# Notebook: fitting a nanobody to a cytidylyltransferase-family protein

The target is an adenylyltransferase/cytidylyltransferase family protein from an unclassified Candidatus Micrarchaeota; the sequence used may be one domain of it. The binder is a nanobody of 113 residues.

Target sequence: MKETLKRLIILEIKEDGISPKTHSSLPENEKKLLFEKNGRFFVKPGERKKIRVVATGGVFDIIHLGHVYTLKMAKELGDLLVVVVASDKHTSGRKKLAHNEDERRQLVESVRHVDLAIIGEENKKKTVGRIKPDVIAFGYDQKPEFEGMAEIVRIESAYKPEVLKSRKILETI

Starting nanobody: QVQLQESGGGLVQAGGSLRLSCAASGNISSFDTMGWYRQAPGKEREFVAAIFGEDNTRYADSVKGRFTISRDNAKNTVYLQMNSLKPEDTAVYYCASLRYGYWGQGTQVTVSS

Predicted complex (target, then binder):
């Protein structure tokens, strides 16, 4: 039951409402958990409330244990962790990245704690509305946004700072 | 600024119970998400329980059914009722205000076999 709801919520988020084609391929017992709105299908609110959805975001270019720790802490606060990966357009003027947005999305989604990774839209509120999170988790170094749209939590953003600094020191030698 | 002070730790035999308290000072909303974490010697800090708003709770699988998180907003206090304690529950327990990232100093719980 809980795994079925998580799968349906993932489909709803991935497709921005489950498409008629995807819906038609679902078993009847799963279709009963959905309602139609504007030609697309969504998990019924009473069923969706059984799954706590956590959202968090970041660039996630070169993933290290600090990222894994942060994602683990976010996942611990819910049943489903959705990670919003910053688009290439959003990050292009700030620093050189090793990976494009789809590579970064795929890498993040491969982390054990992550249930879904999506690319952030230019309109951040639209992305939050698509996910419909119960909790939005921000790292210690991020400014909280989206007050009133979900429970806002801050999570530890650095895992063993001395270990991370050791990597940087080795790079400069 | 919020200060968090844990209390109620101590030594208890396996199968026993303890109630931890986390008194908060400063500007803390009754709707702030509060949590309990623990750290055993040589291990990473791990999640124990969280309370979202007044009574929306979540537990780590290892404590589910044995521990209960609750809050008393009139006293600005969060509790962790720990029942059926096991030696593996031995740790320093930390209270956290997850809304703002504030942590207490911790209280030791030792469960003897």
């Amino acid at each position: 039951m809980k795994e079925t709801l998580k799968r349906l919520i993932i489909l709803e988020i991935k497709e921005d409402g489950i498409s008629p084609k995807t819906h038609s391929s679902l078993p009847e017992n799963e279709k009963k958990l959905l309602f139609e709105k504007n030609g697309r299908f969504f998990v019924k609110p009473g069923e969706r409330k059984k799954i706590r959805v956590v959202a968090t975001g970041g660039v996630f270019d070169i993933i290290h244990l600090g990222h894994v720790y942060t994602l683990k802490m976010a996942k611990e606060l819910g049943d489903l962790l959705v990670v919003v990966v910053a688009s290439d357009k959003h990050t292009s003027g700030r620093k050189k990245l090793a990976h494009n947005e789809d590579e970064r999305r795929q890498l993040v989604e491969s982390v054990r704690h992550v249930d879904l990774a999506i690319i952030g839209e230019e309109n951040k509120k639209k992305t939050v509305g698509r996910i419909k999170p119960d909790v939005i988790a921000f790292g210690y170094d991020q400014k909280p946004e989206f007050e009133g749209m979900a429970e806002i939590v801050r999570i530890e953003s650095a895992y063993k700072p001395e270990v991370l600094k050791s990597r940087k020191i080795l790079e400069t030698i | 600024q919020v200060q968090l002070q844990e209390s109620g730790g101590g030594l208890v035999q396996a199968g026993g119970s303890l109630r931890l308290s986390c008194a908060a000072s400063g500007n803390i909303s009754s709707f702030d998400t509060m949590g309990w974490y623990r750290q055993a010697p040589g291990k990473e800090r791990e999640f124990v329980a969280a309370i979202f708003g007044e009574d929306n709770t979540r537990y780590a699988d290892s404590v589910k059914g044995r521990f209960t998180i609750s809050r008393d907003n009139a006293k600005n206090t969060v509790y962790l009722q720990m029942n059926s304690l096991k030696p593996e529950d031995t740790a320093v327990y930390y209270c956290a205000s997850l809304r703002y990232g504030y942590w207490g100093q911790g209280t030791q719980v030792t469960v003897s076999s």

The site poses a mixed chemical problem. Its greasy residues, M73, L77, V135, I152 and V153, lie among charged ones: R52, K75, E76, D79, E147, E151, R154 and E156. A binder must cover the first group without leaving the second unanswered. In the starting model, the nanobody's F52 and L98 address the greasy surface, R58 pairs with the target's D79, R99 pairs with E147, and T33 hydrogen-bonds to E151.

Nobody has measured binding here: the structures and the effects described are all output from a structure prediction model. Each step is compared with the running best, and a substitution is carried forward only if it ranks higher. Residue numbers run sequentially along each chain.

## Step 1: R58L

Replacing R58 in CDR2 with leucine ranks far lower than the starting design. The arginine side chain hydrogen-bonds to the target backbone at E76 and G78, lies against L77, and forms a salt bridge with D79. With L58, the model no longer settles on a reliable placement. A likely reason is charge: leucine can rest against L77 but cannot pair with D79.

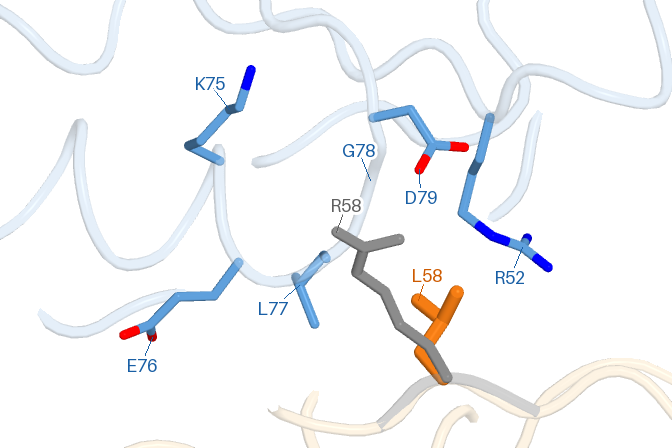
R58L laid onto the earlier design's pose, with the old side chain in gray, the new one in orange and target residues including L77, G78 and D79 in blue. Dashes in these pictures mark polar contacts in a single prediction; the text follows the consensus of the predictions, so the two can differ.

## Step 2: Y100D

Y100, in CDR3, becomes aspartate, and predicted binding is strongly reduced. The tyrosine only grazes the target's R154, yet with D100 the predicted complex loses its definition. An acid near an arginine might have been expected to help, so the listed contacts do not explain this result.

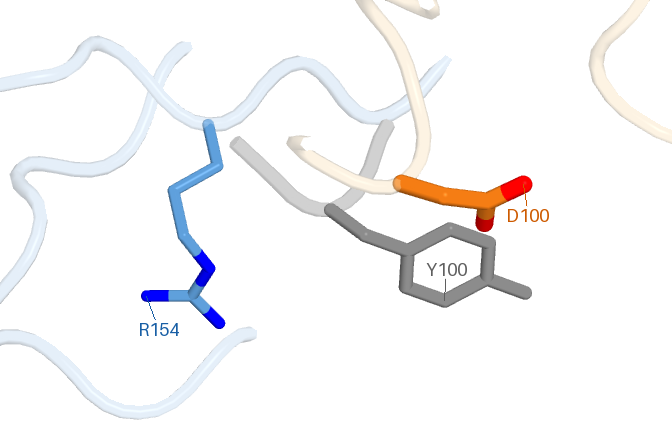
Close-up of Y100D, with the target's R154.

## Step 3: A50S

A50, at the start of CDR2, is exchanged for serine, and the design falls far behind in the prediction. The alanine makes only slight contact with the target's L77, and the serine version has no dependable pose. The change is small in size but adds a polar group beside a greasy residue, which may be what this spot disfavors.

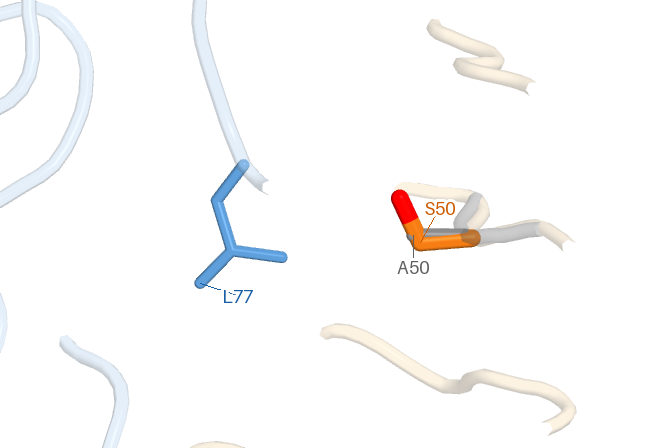
A50S laid onto the earlier design's pose, with the target's L77.

## Step 4: R58Y with G101K

This step pairs R58Y in CDR2 with G101K in CDR3; the predicted effect is strongly negative. R58 again gives up its hydrogen bonds at E76 and G78 and its salt bridge with D79, while G101 had only brushed Y140 and R154. Neither new residue is placed with confidence. Tyrosine lacks arginine's positive charge, a plausible handicap beside D79, but the pair does not show how much G101K contributes.

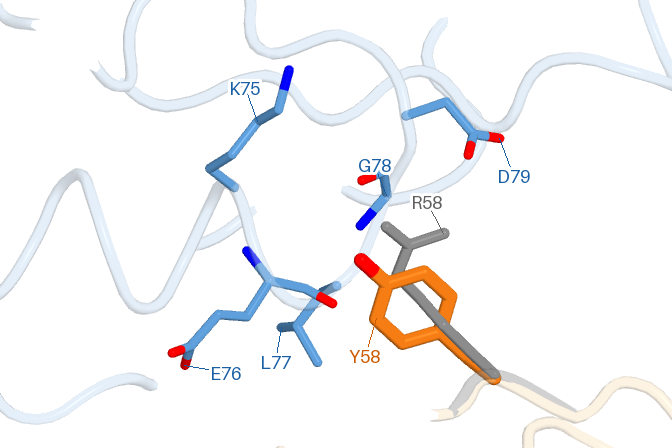
The R58Y half of the pair laid onto the earlier design's pose, near the target's E76, L77, G78 and D79.

## Step 5: F52G with L98R

Here F52 in CDR2 becomes glycine and L98 in CDR3 becomes arginine. The pair is expected to reduce affinity greatly. F52 covers the target's R52, L77 and V135; L98 sits against V153 and shares a backbone-to-backbone hydrogen bond with R154. Afterwards neither position has a trustworthy placement. Glycine has no side chain to cover that surface, and arginine puts charge where a greasy residue had been. Either could plausibly do the damage, and the step cannot separate them.

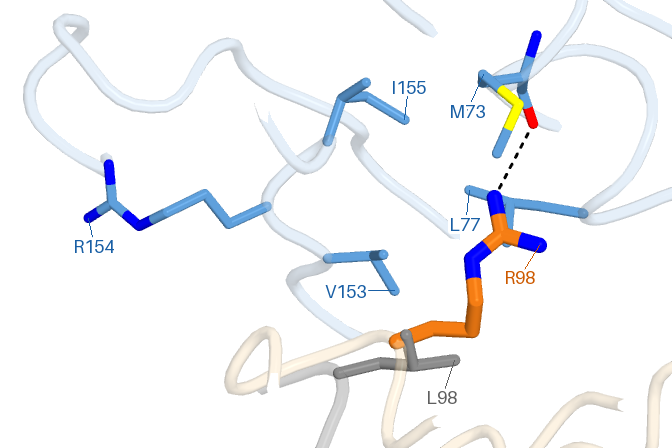
The L98R half of the pair, near the target's M73, L77, V153 and R154.

## Step 6: G53K

Changing G53 in CDR2 to lysine improves predicted binding, and K53 joins the running best. The glycine had no lasting contact with the target. The lysine lies against E151 and its backbone hydrogen-bonds to that residue, while the neighboring F52 now reaches E151 too. There is a cost: N56 loses its hydrogen bond to the target's R52, and R58 no longer rests against E76. Opposite charges on K53 and E151 probably favor the new arrangement.

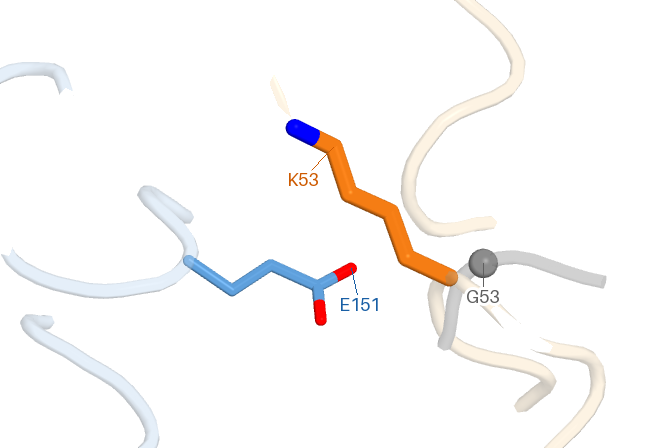
Close-up of G53K, with the target's E151.

## Step 7: F52L

With F52 in CDR2 changed to leucine, the design ranks far lower than the running best. Phenylalanine covers R52, L77, V135 and E151 on the target; leucine keeps R52 and E151 but loses L77 and V135. Both side chains are greasy, so the shortfall more likely reflects the lost size and aromatic surface than polarity.

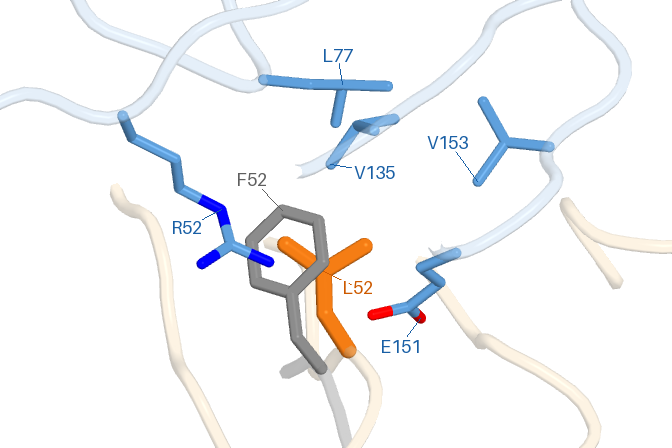
Close-up of F52L, with the target's R52, L77, V135 and E151.

## Step 8: K53N with R58Y

Two CDR2 residues change together, K53 to asparagine and R58 to tyrosine, and the result comes out far behind in the prediction. K53 had its contacts with E151, and R58 its salt bridge with D79 and hydrogen bonds at E76 and G78. The model finds no firm position for either replacement. Both substitutions remove a positive charge that faces an acid on the target, a reasonable explanation for the pair, though not one that divides the blame.

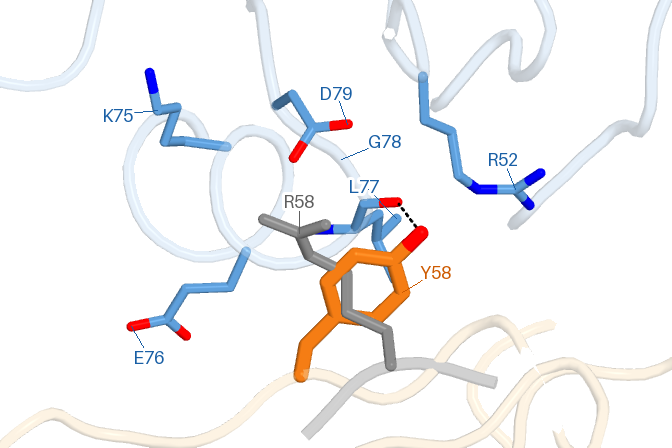
The R58Y half of the pair, near the target's R52, L77, G78 and D79.

## Step 9: Y100K

Y100 in CDR3 is changed to lysine, and predicted binding is essentially unchanged, so the running best keeps its tyrosine. Both side chains just skim the target's R154. With so little contact before or after, a neutral result is unsurprising, and it suggests that the tyrosine ring is not essential here.

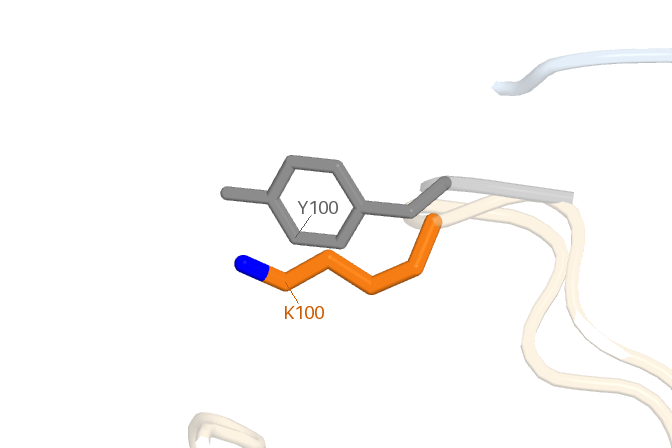
Close-up of Y100K, with no target residue near enough to be drawn.

## Step 10: T33Y

T33, in CDR1, becomes tyrosine, and this is expected to reduce affinity sharply. The threonine hydrogen-bonds to the target's E151 and rests against V153. Tyrosine also carries a hydroxyl group, but it is much larger, and the model cannot place it reliably. Size is the likeliest objection.

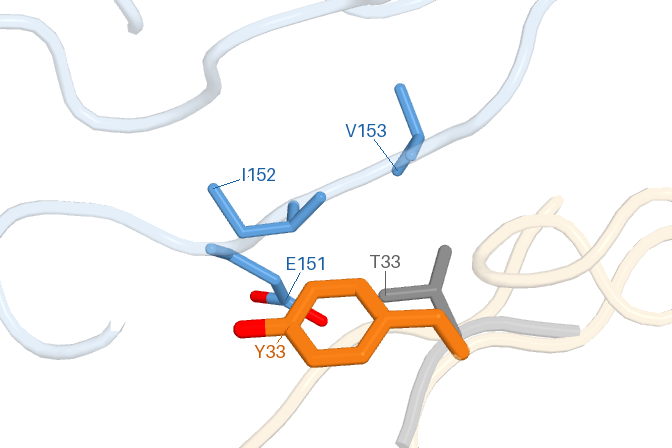
T33Y laid onto the earlier design's pose, with the target's E151, I152 and V153.

## Step 11: N56D with Y100K

N56D in CDR2 is combined with Y100K in CDR3, and the pair ranks higher than the running best. Both substitutions are carried forward. Their listed contacts hardly move: position 56 still only touches the edge of the target's R52, and position 100 that of R154. Since Y100K alone was neutral, the gain may come from N56D, whose negative charge suits R52. N56D was not tried alone, however, so a joint effect remains possible.

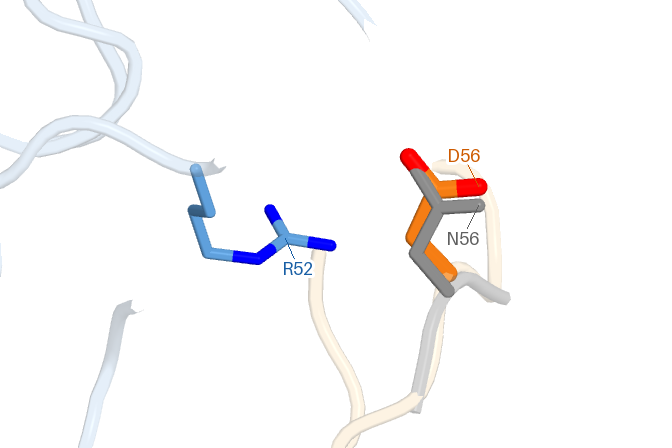
The N56D half of the pair, with the target's R52.

## Step 12: A50S with G101E

A50S returns in CDR2, now alongside G101E in CDR3, and predicted binding is greatly reduced. A50 lightly meets L77, and the backbone of G101 hydrogen-bonds to the target's Y140; neither replacement has a well-defined place. A50S alone was already strongly unfavorable in the earlier background, so it may be enough to account for this. The effect of G101E remains unknown.

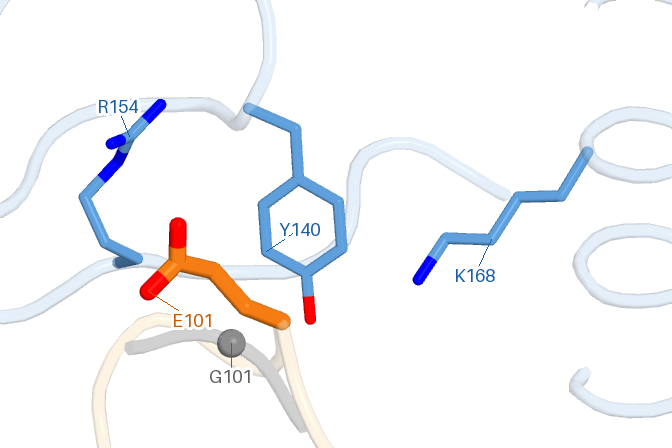
The G101E half of the pair laid onto the earlier design's pose, with the target's Y140, R154 and K168.

## Step 13: T33I with L98I

T33 in CDR1 and L98 in CDR3 both become isoleucine, and the predicted effect is strongly negative. T33 loses its hydrogen bond to E151, which isoleucine's side chain cannot replace. L98 loses its contact with V153 and its backbone pairing with R154, although isoleucine is just as greasy as leucine. The confident pose disappears, and the two contributions cannot be told apart.

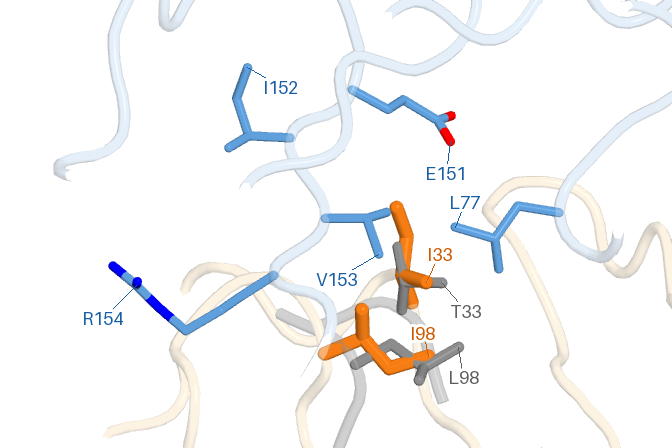
T33I and L98I together, with the target's L77, E151, V153 and R154.

## Step 14: L98F

Replacing L98 in CDR3 with phenylalanine puts the design far behind the running best in the prediction. Leucine's contact with V153 and its backbone hydrogen bond with R154 are no longer confidently modelled. Phenylalanine is greasy too, so its larger, flat ring is the probable difficulty.

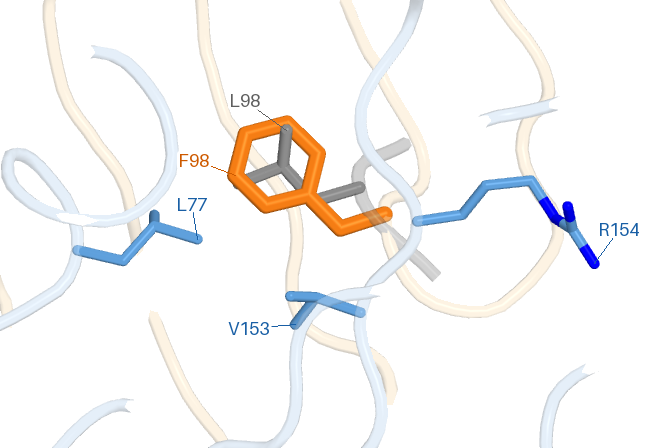
Close-up of L98F, with the target's L77, V153 and R154.

## Step 15: F52M

F52 in CDR2 becomes methionine, and the design ranks far lower. Methionine keeps only the contact with the target's R52, giving up L77, V135 and E151. Nearby, K53 no longer rests against E151, R99 loses I152, and R58 comes close to R52, which has the same charge. As with leucine, a greasy but non-aromatic side chain seems a poor substitute.

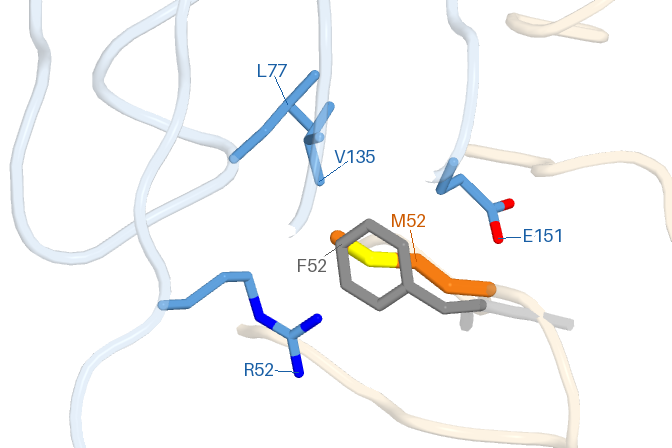
Close-up of F52M, with the target's R52, L77, V135 and E151.

## Step 16: R58N

R58 in CDR2 is changed to asparagine, which strongly reduces predicted binding. Asparagine can form hydrogen bonds, but it is shorter than arginine and uncharged, so it cannot supply the salt bridge with D79. The interface is no longer confidently modelled.

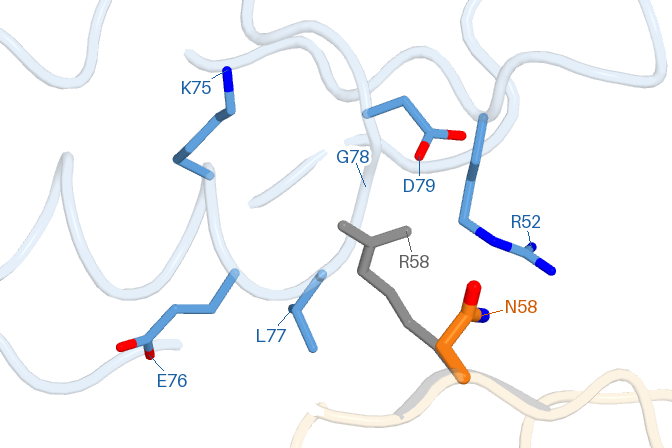
R58N laid onto the earlier design's pose, with the target's E76, L77, G78 and D79.

## Step 17: F31R

Exchanging F31 in CDR1 for arginine improves predicted binding, and R31 enters the running best. The phenylalanine had only grazed the target's E151, and the arginine makes no lasting contact at all. The contacts therefore do not explain the gain; a longer-range attraction to the acidic E151 is possible but unproven.

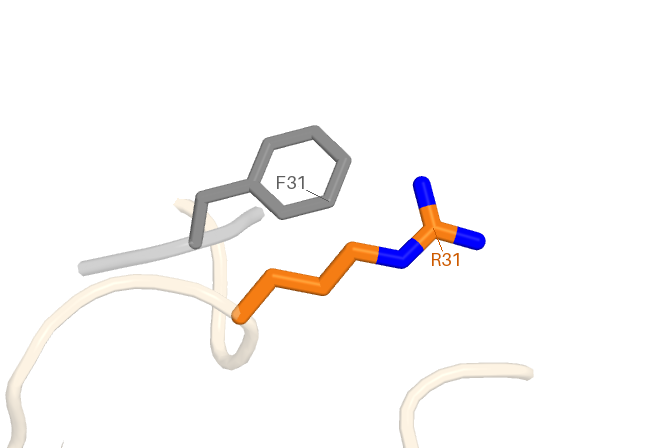
Close-up of F31R, with no target residue near enough to be drawn.

## The final design

The overall best carries F31R, G53K, N56D and Y100K, and ranks far higher than the starting design in the prediction. Its modelled interface is confident, and it now includes a salt bridge between D56 and the target's R52.

Final nanobody: QVQLQESGGGLVQAGGSLRLSCAASGNISSRDTMGWYRQAPGKEREFVAAIFKEDDTRYADSVKGRFTISRDNAKNTVYLQMNSLKPEDTAVYYCASLRKGYWGQGTQVTVSS

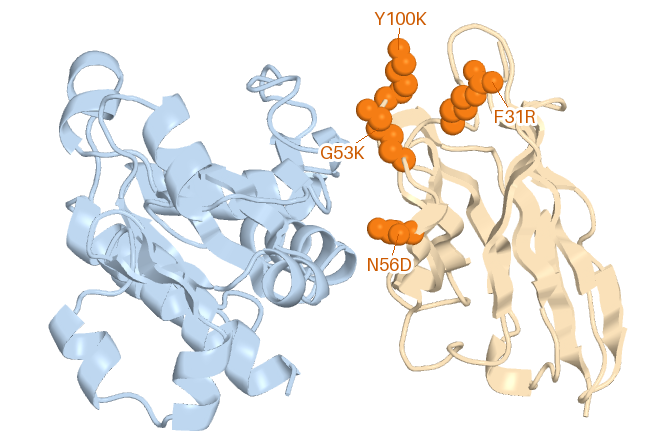
The whole final complex, with the target in pale blue, the binder in pale orange and the side chains that differ from the start as orange spheres.

## What this target wants from a binder

The predictions favor an aromatic anchor at position 52: phenylalanine covers L77 and V135, while leucine and methionine both fall far short. They favor leucine at 98, against V153. Phenylalanine there fares badly alone, and isoleucine and arginine were tried only within losing pairs.

Position 58 calls for arginine, which joins a salt bridge with D79 to hydrogen bonds at E76 and G78. Leucine and asparagine each fail alone, and tyrosine fails in two pairs. Position 33 favors the small, polar threonine facing E151; tyrosine is strongly disfavored, and isoleucine was tested only alongside L98I. Position 50 favors alanine over serine.

Around this core, charge is worth matching to the target: lysine at 53 suits E151, and aspartate at 56 probably suits R52, though its benefit was seen only together with Y100K. Position 100 accepts tyrosine or lysine but not aspartate, and arginine at 31 helps for reasons the contacts leave open. The changes to avoid are those that shrink the aromatic anchor, remove the charge at 58 or crowd the spots held by T33 and L98.